Biochemist: The target is a thioesterase from Pseudomonadota: MIEPTSAEFLQQVRVYYEDTDAAGIVFYANYLKFFERARTEWLRALGFNQSELVGRTGRVFVVHSLDMRYRKPARLDDLLTIRSQITRVGRASIHFAQRAERDGELLAEGGIQVCCVDTTNLRPAELPGDVHDKLKSIQG

The starting binder is an antibody Fv: VH: QVQLVQSGAEVKKPGASVKVSCKASGYTFTDYFINWVRQAPGQGLEWMGDIFLFDGDTQYDKKFQGRVTMTRDTSISTAYMELSRLRSDDTAVYYCARNSPGDTPGNGLAVWGQGTTVTVSS VL: DIQMTQSPSFLSASVGDRVTITCRASQGIGSFLAWYQQKPEKAPKRLIYAADNLDSGVPSRFSGSGSGTEFTLTISSLQPEDFATYYCQQLFLTPHTFGQGTKLEIK

Predicted starting complex, target first:
């Protein structure tokens, strides 16, 4: 029996002063920035530099839609683990499940739909074959 | 309000094909999945597959792979499910369903069509 | 594929009772789980999304909890309109499998 392979990417993020509001807790929109950094670093770890990819293919990744659920606050100096999983790789899209955790405790989570588009007209474009194949191999 | 309106009931013989339509109204966005779910008489819900309206990408349950085709026409906000080589155990109510506007598919199926009864009998 | 196992498959209860329906996933699914109510000859209606978020218009007597592999739907005080069949569905990986259902009947 072969079990499905689930690939996760973990990235740590320290909450800095700039990430918090007047109450000393992370402003909810900043989780989107933490999630974006994690997606970018995951692609880099897989061998894909996005500026190079744009240059050779003329294609860019954009967030098409997302949702977020905020469970518990994060505060200045917290060390967050951003956990990312790829739940679907489509013809022109990559779908992520991402979570922010502190010591195993879930603070925030979301589903993020990333689409591949042509840089000149912003119409859907197929994922580059090497990107598609690599991401498909680790779809969890 | 978002609505999914499905085509009418079908009676088919074994070996035939059926094509069910699902027209979305209220919004014409390409950021949705349309899911197809069936329910045989007296049985539970069975996920058949989905299609992402943005890129037309489909995923099917292995049970239906090779017999089901899901398509869409984004210009009229309509999804289609075609099931071929029908058997008597394909008799069921077939539903289309999708997430809420602004949500991702991970939040489940907020909007359901009324269902299409397909009866397969000799 | 991710298997979803509901328990119990059948439950008999009285108006006013507190009932609990559970759903177990064969692997971790985070909070990517929805609960549905289905009455005879009707399409399912979503009650809960993301494991514990009440859908708009759903009475507060319904609640969801859990994450990972174990999930619970609770009805704190049954009403006559709550007698129906309940399904969970995982939405983490395709196929987006349903539990087998729990039929809730009046005692």
């Amino acid at each position: 029996m072969i079990e499905p392979t689930s690939a996760e990417f973990l990235q740590q993020v320290r909450v800095y002063y700039e990430d918090t509001d007047a109450a000393g807790i992370v402003f909810y929109a900043n989780y989107l920035k933490f999630f974006e950094r994690a997606r970018t670093e995951w692609l880099r770890a897989l061998g894909f530099n996005q500026s190079e990819l744009v240059g050779r293919t003329g294609r860019v990744f954009v967030v098409h839609s997302l949702d977020m659920r905020y469970r518990k606050p994060a505060r200045l100096d917290d060390l967050l683990t951003i956990r990312s999983q790829i739940t679907r790789v489509g013809r022109a899209s990559i779908h992520f499940a991402q979570r922010a955790e502190r010591d195993g405790e879930l603070l925030a989570e979301g589903g993020i739909q990333v689409c591949c588009v042509d840089t000149t007209n912003l119409r859907p474009a197929e994922l580059p074959g090497d990107v598609h194949d690599k991401l498909k191999s680790i779809q969890g | 309000q978002v609505q999914l309106v499905q085509s009418g009931a079908e009676v088919k013989k074994p070996g035939a094909s059926v094509k069910v339509s699902c027209k979305a109204s209220g919004y014409t966005f390409t950021d949705y999945f349309i899911n197809w779910v069936r329910q045989a008489p007296g049985q539970g819900l069975e996920w058949m597959g989905d299609i992402f309206l943005f890129d037309g990408d489909t995923q099917y349950d292995k049970k239906f792979q090779g017999r089901v085709t899901m398509t869409r026409d984004t210009s009229i906000s309509t999804a289609y499910m075609e099931l071929s080589r029908l058997r008597s155990d394909d008799t069921a109510v077939y539903y289309c369903a999708r997430n809420s506007p602004g949500d991702t598919p991970g939040n489940g199926l907020a909007v359901w069509g009324q269902g299409t009864t397909v009866t397969v009998s000799s | 594929d991710i298997q979803m196992t509901q328990s119990p498959s059948f439950l008999s209860a009285s108006v006013g009772d507190r009932v609990t329906i559970t759903c177990r996933a064969s692997q971790g699914i985070g909070s990517f789980l929805a609960w549905y109510q289905q009455k005879p000859e009707k399409a399912p209606k979503r009650l809960i999304y993301a494991a514990d978020n009440l859908d708009s218009g759903v009475p507060s007597r319904f609640s969801g909890s859990g994450s990972g592999t174990e999930f619970t739907l609770t009805i704190s005080s049954l009403q006559p309109e709550d007698f129906a069949t309940y399904y969970c569905q995982q939405l983490f990986l395709t196929p987006h499998t349903f539990g087998q259902g729990t039929k809730l009947e009046i005692k």

Where do they meet?

Structural biologist: Mostly on the target's strands, around His64 to Arg69, Gln85 to Arg99 and Glu109 to Cys115, with adjoining loops. Target residues carry no prefix, while H: and L: mark the antibody's heavy and light chains, each numbered sequentially. Every structure and outcome here is a computer prediction, not a laboratory measurement.

Biochemist: H:Asp57 forms a salt bridge with Arg88 and rests against Gly90. Does changing it to Val improve complementarity?

Structural biologist: No, predicted binding worsens greatly, and the antibody cannot be placed reliably. Valine has no charge to offer Arg88, which probably explains it.

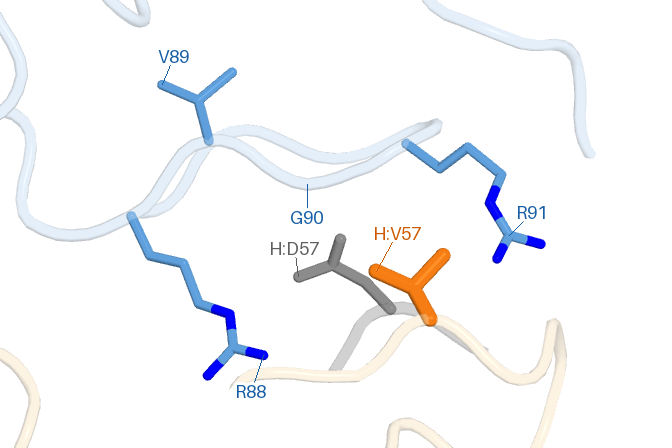
H:Asp57 to Val overlaid on the earlier pose near Arg88 and Gly90, with the old side chain gray, the new orange and target residues blue. Throughout, dashed lines are the polar contacts of just the one model drawn; the discussion ignores those that don't recur across predictions.

Biochemist: H:Thr58 grazes Arg88, L:Gly30 grazes Arg99, and L:Asp52 pairs with Arg71. What is expected from changing them to Ile, Leu and Trp, respectively?

Structural biologist: Likely much improved binding, so this becomes the current lead. L:Leu30 lies against Arg99 and L:Trp52 against Arg71, while H:Ile58 stays peripheral and H:Asn107 loses hydrogen bonds to Asp67 and Arg69. Arginine's long chain and flat end may welcome nonpolar cover, but no single change can take the credit.

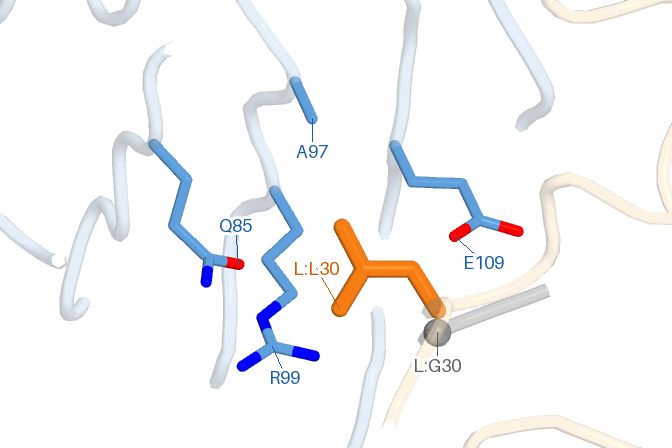
L:Gly30 to Leu, near Arg99 and Glu109.

Biochemist: In that lead, H:Asp57 pairs with Arg88 and hydrogen-bonds to Arg91's backbone. Is H:Asp57 to Gln worth pursuing?

Structural biologist: No, it is predicted to bind far worse, with no dependable arrangement. Polarity without charge apparently cannot replace this aspartate.

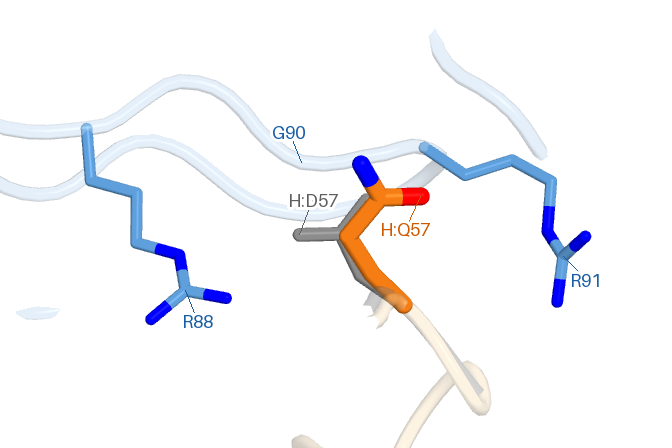
H:Asp57 to Gln, near Arg88 and Arg91.

Biochemist: L:Phe92 touches Thr87 and Ala97. Does changing it to Gln tighten or loosen the complex?

Structural biologist: It greatly loosens the modelled complex, leaving the geometry uncertain. That patch probably prefers a broad nonpolar ring to an amide.

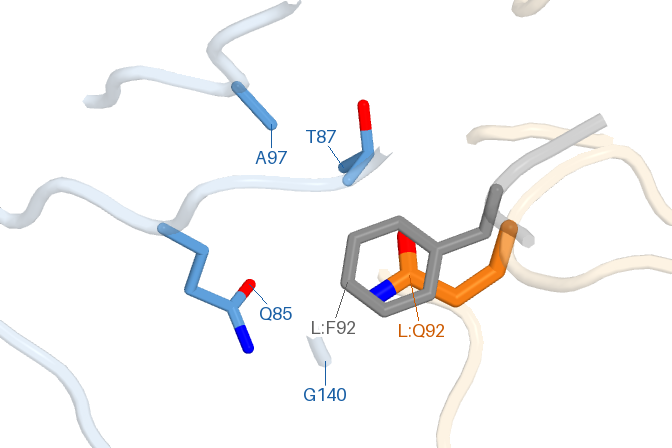
L:Phe92 to Gln, near Thr87 and Ala97.

Biochemist: H:Gln59 contacts Arg88, L:Leu93 contacts Thr87 and Gly140, and L:Thr94 brushes Arg88. Does changing them to Ile, Phe and Met improve the fit?

Structural biologist: No, computed binding worsens sharply. H:Ile59 still meets Arg88 and L:Met94 hardly reaches it, while L:Phe93 keeps Gly140 but loses Thr87. That loss may contribute, though the contacts don't fully explain the drop.

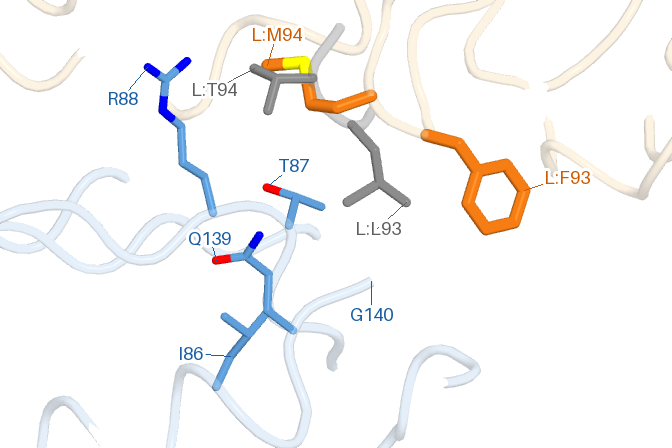
L:Leu93 to Phe and L:Thr94 to Met, near Thr87, Arg88 and Gly140.

Biochemist: What about H:Asp57 to Ala, L:Trp52 to Ser and L:Leu93 to Gly? Their partners include Arg88, Arg71 and Thr87, respectively.

Structural biologist: Binding is expected to be severely impaired, and no trustworthy pose emerges. Removing a salt bridge and bulky packing groups together presumably leaves too little support.

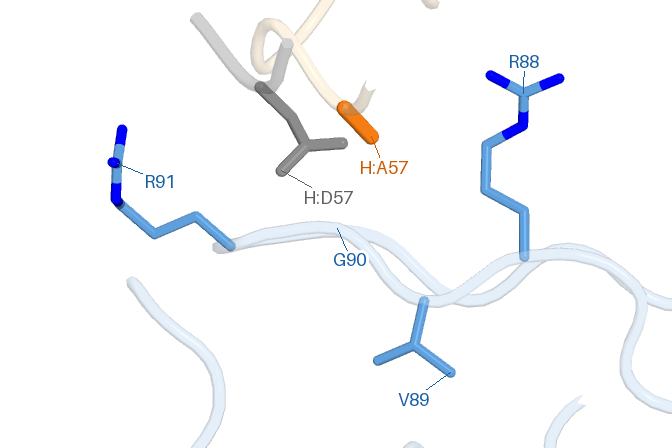
H:Asp57 to Ala, near Arg88 and Arg91.

Biochemist: H:Phe33 sits against Arg88 and His95. Is H:Phe33 to Tyr worth pursuing?

Structural biologist: Yes, it is predicted to bind better and joins the current lead. The ring keeps its packing, and the added hydroxyl probably helps by hydrogen-bonding to His95 and Gln113. Elsewhere, H:Gly102 gains a backbone hydrogen bond with Leu66, while H:Asp55 loses those to Ser93 and Arg91's backbone.

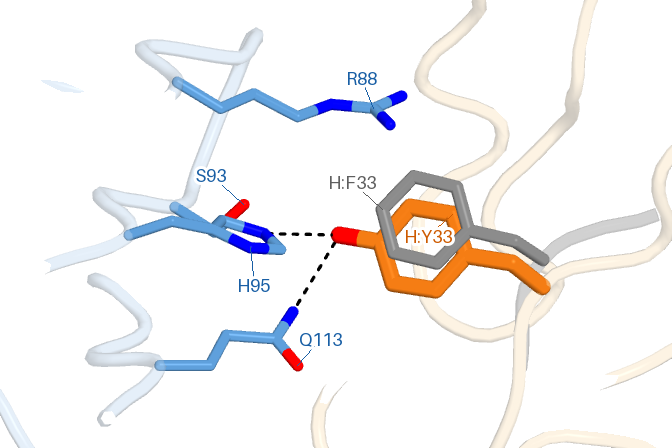
H:Phe33 to Tyr, near Arg88, His95 and Gln113.

Biochemist: H:Asp55 hydrogen-bonds to Arg91 and Ala92, H:Asp57 pairs with Arg88, and L:Leu93 covers Thr87. Does changing both aspartates to Ala and the leucine to Gly tighten or loosen things?

Structural biologist: It loosens the modelled complex markedly, with no settled placement. Lost polar contacts and lost packing could both contribute.

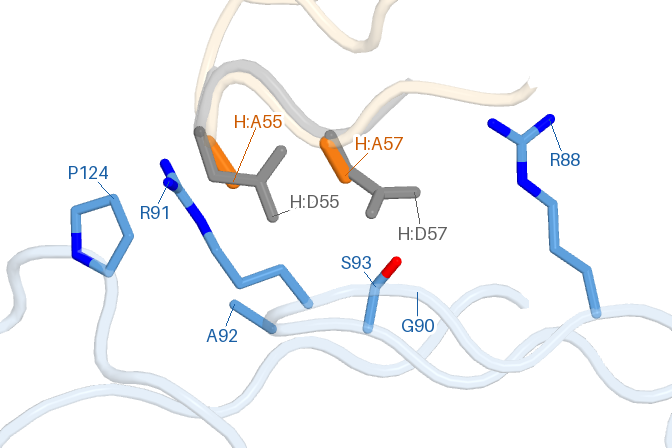
H:Asp55 and H:Asp57 to Ala, overlaid on the earlier pose near Arg88, Arg91 and Ala92.

Biochemist: L:Leu30 leans on Arg99. Does changing it to Lys improve complementarity?

Structural biologist: No, predicted binding is far worse and the pose unreliable. Lysine plausibly brings a repelling positive charge up to Arg99.

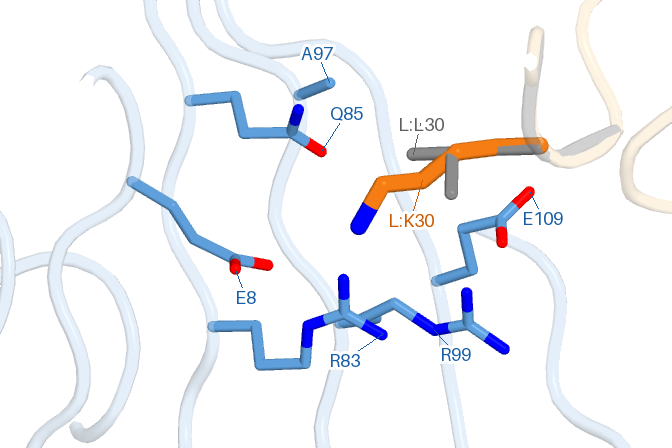
L:Leu30 to Lys, overlaid on the earlier pose near Arg83 and Arg99.

Biochemist: H:Asp103 lies close to Asp67, another acid. What is expected from H:Asp103 to Glu?

Structural biologist: Likely comparable binding, so the lead stands. Glutamate only skims Ser65 and Asp67. H:Tyr33 also loses its bond to Gln113, suggesting that bond is dispensable.

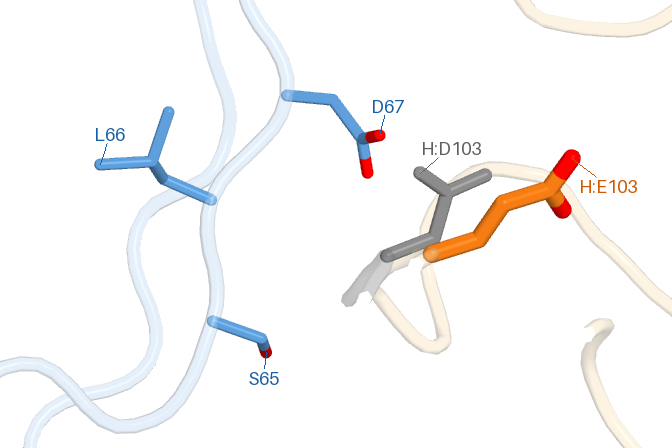
H:Asp103 to Glu, near Ser65 and Asp67.

Biochemist: H:Pro101 has no consistent target contact. Is changing it to Glu worthwhile?

Structural biologist: No, it is predicted to bind far worse. Glutamate finds no steady partner either, and the backbone bonds from H:Gly102 to Leu66 and H:Thr104 to Asp67 disappear. Proline's rigidity may hold this loop, CDR-H3, in shape.

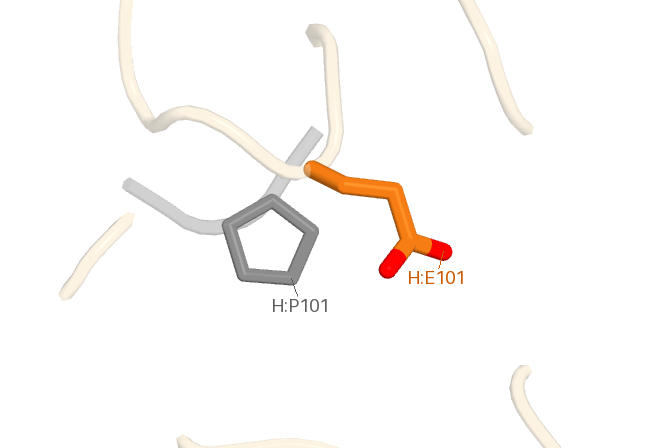
H:Pro101 to Glu, with no target residue close enough to draw.

Biochemist: H:Phe54 touches His64, Cys115 and Pro124. H:Thr104 hydrogen-bonds to Asp67, and L:Ser31 to Glu109. Does changing them to Ile, Val and Val tighten or loosen the complex?

Structural biologist: It loosens greatly in the prediction. H:Ile54 retains only Pro124, and the valines touch those acids without hydrogen-bonding. The missing ring and hydroxyls are all plausible causes.

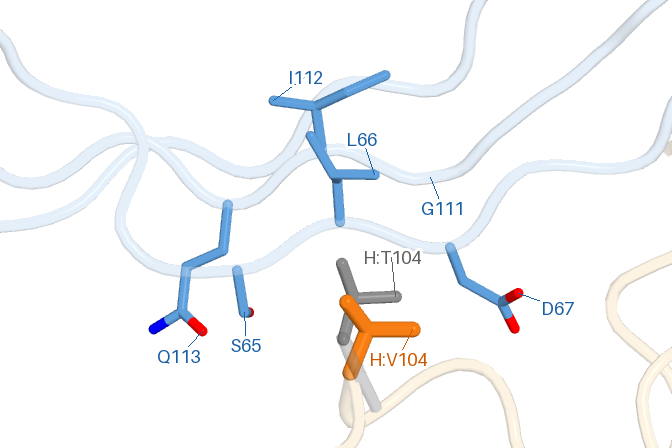
H:Thr104 to Val, near Ser65, Leu66 and Asp67.

Biochemist: Back beside Asp67, does H:Asp103 to Thr improve complementarity?

Structural biologist: No, predicted binding is essentially unchanged, and the lead stays. Threonine scarcely reaches Ser65 and Asp67, so the neighbouring like charges apparently cost little.

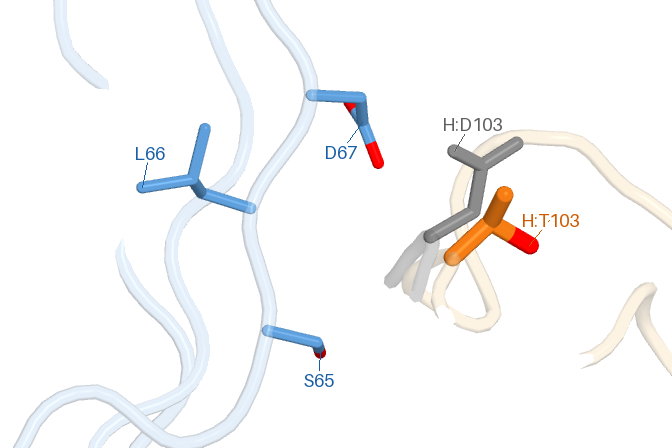
H:Asp103 to Thr, near Ser65 and Asp67.

Biochemist: H:Asp50 pairs with Arg88, H:Phe52 covers His64, Gln113 and Cys115, and H:Asn107 hydrogen-bonds to Arg69. What if they become Ser, Leu and Ser?

Structural biologist: Expected binding is heavily impaired, without a credible pose. Losing the charge facing Arg88 may matter, but so may either other change.

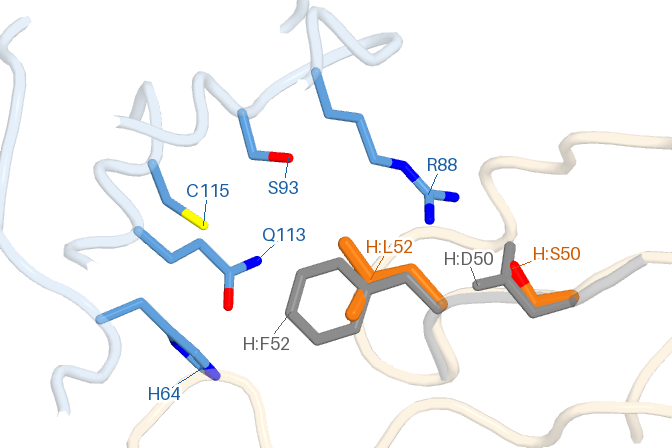
H:Asp50 to Ser and H:Phe52 to Leu, overlaid on the earlier pose near His64, Arg88 and Cys115.

Biochemist: Is H:Asp50 to Asn with H:Asp57 to Glu and L:Ala50 to Ser worth pursuing? Both aspartates engage Arg88, and the alanine touches Arg69.

Structural biologist: No, computed binding is far worse and the placement uncertain. Asparagine drops a charge, glutamate adds length and serine adds polarity, any of which might spoil the fit.

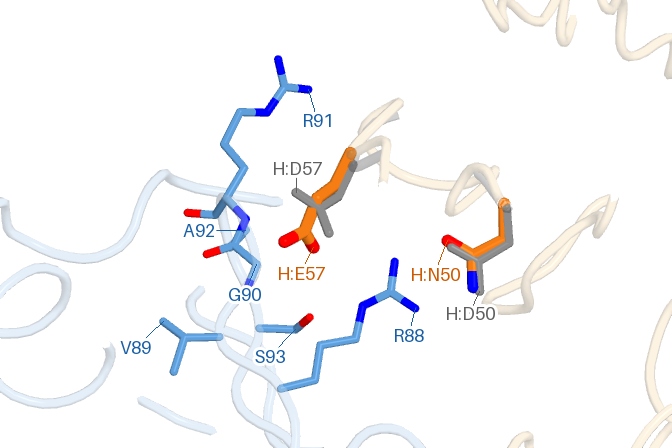
H:Asp50 to Asn and H:Asp57 to Glu, overlaid on the earlier pose near Arg88 and Arg91.

Biochemist: With H:Tyr33 present, do H:Asp57 to Ala, L:Trp52 to Ser and L:Leu93 to Gly tighten or loosen the complex? The original residues keep their partners, with the tryptophan also reaching Arg69.

Structural biologist: They again loosen the modelled complex drastically, leaving no reliable structure. The tyrosine apparently cannot compensate.

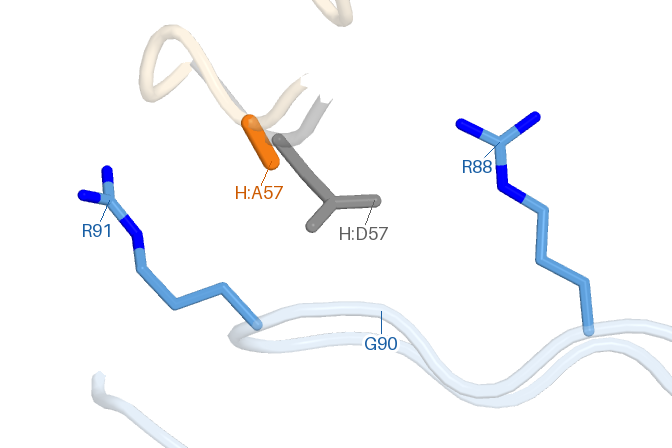
H:Asp57 to Ala, overlaid on the earlier pose near Arg88, Gly90 and Arg91.

Biochemist: H:Tyr33 meets Arg88, His95 and Gln113, H:Thr104 bonds to Asp67, and L:Ala50 touches Arg69. Does changing them to Lys, Phe and Tyr improve the fit?

Structural biologist: No, predicted binding worsens greatly, and the antibody shifts. H:Phe104 now lies against Ala97 and Glu109 to Gly111, and L:Tyr50 hydrogen-bonds to Glu109. H:Lys33 sits near Arg88, so repulsion may add to the loss of the Asp67 bonds.

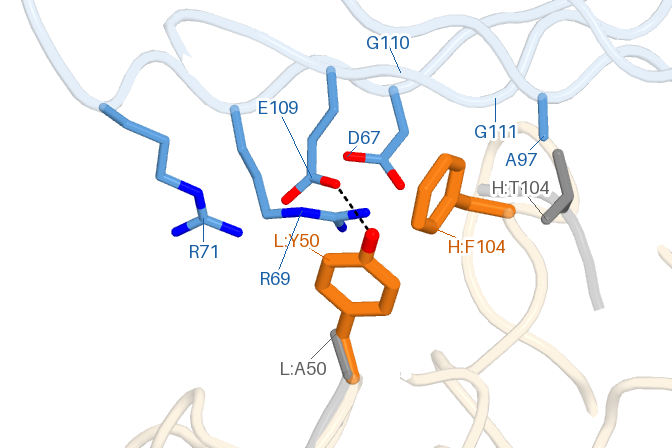
H:Thr104 to Phe and L:Ala50 to Tyr near Asp67, Arg69 and Glu109, with the old binder overlaid on the new pose.

Biochemist: Which design comes out best overall?

Structural biologist: The one carrying H:Phe33 to Tyr, H:Thr58 to Ile, L:Gly30 to Leu and L:Asp52 to Trp. Its interface is confidently modelled, and it is predicted to bind far better than the start.

Its sequence is: VH: QVQLVQSGAEVKKPGASVKVSCKASGYTFTDYYINWVRQAPGQGLEWMGDIFLFDGDIQYDKKFQGRVTMTRDTSISTAYMELSRLRSDDTAVYYCARNSPGDTPGNGLAVWGQGTTVTVSS VL: DIQMTQSPSFLSASVGDRVTITCRASQGILSFLAWYQQKPEKAPKRLIYAAWNLDSGVPSRFSGSGSGTEFTLTISSLQPEDFATYYCQQLFLTPHTFGQGTKLEIK

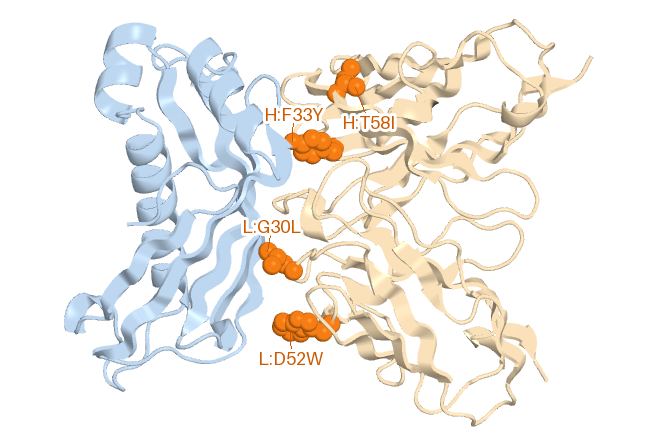
The final complex, with the target pale blue, the binder pale orange and side chains that differ from the start as orange spheres.

Biochemist: So what does this target want from a binder?

Structural biologist: The predictions favor negative charge around Arg88. Aspartate at H:57 has the clearest support, while H:Asp50 is replaced only alongside other changes. They also favor tyrosine at H:33, which combines packing with hydrogen bonding, phenylalanine at L:92 against Thr87, and proline at H:101, probably to position the loop backbone along Leu66 and Asp67.

Combined changes point, less firmly, to nonpolar cover from L:Leu30, L:Trp52 and L:Leu93, aromatic rings at H:52 and H:54, and hydroxyls at H:104 and L:31 facing the target's acids. H:103 tolerates Asp, Glu or Thr. Avoid lysine beside the target's arginines, neutralizing the acids around Arg88, and trading large packing side chains for small or polar ones.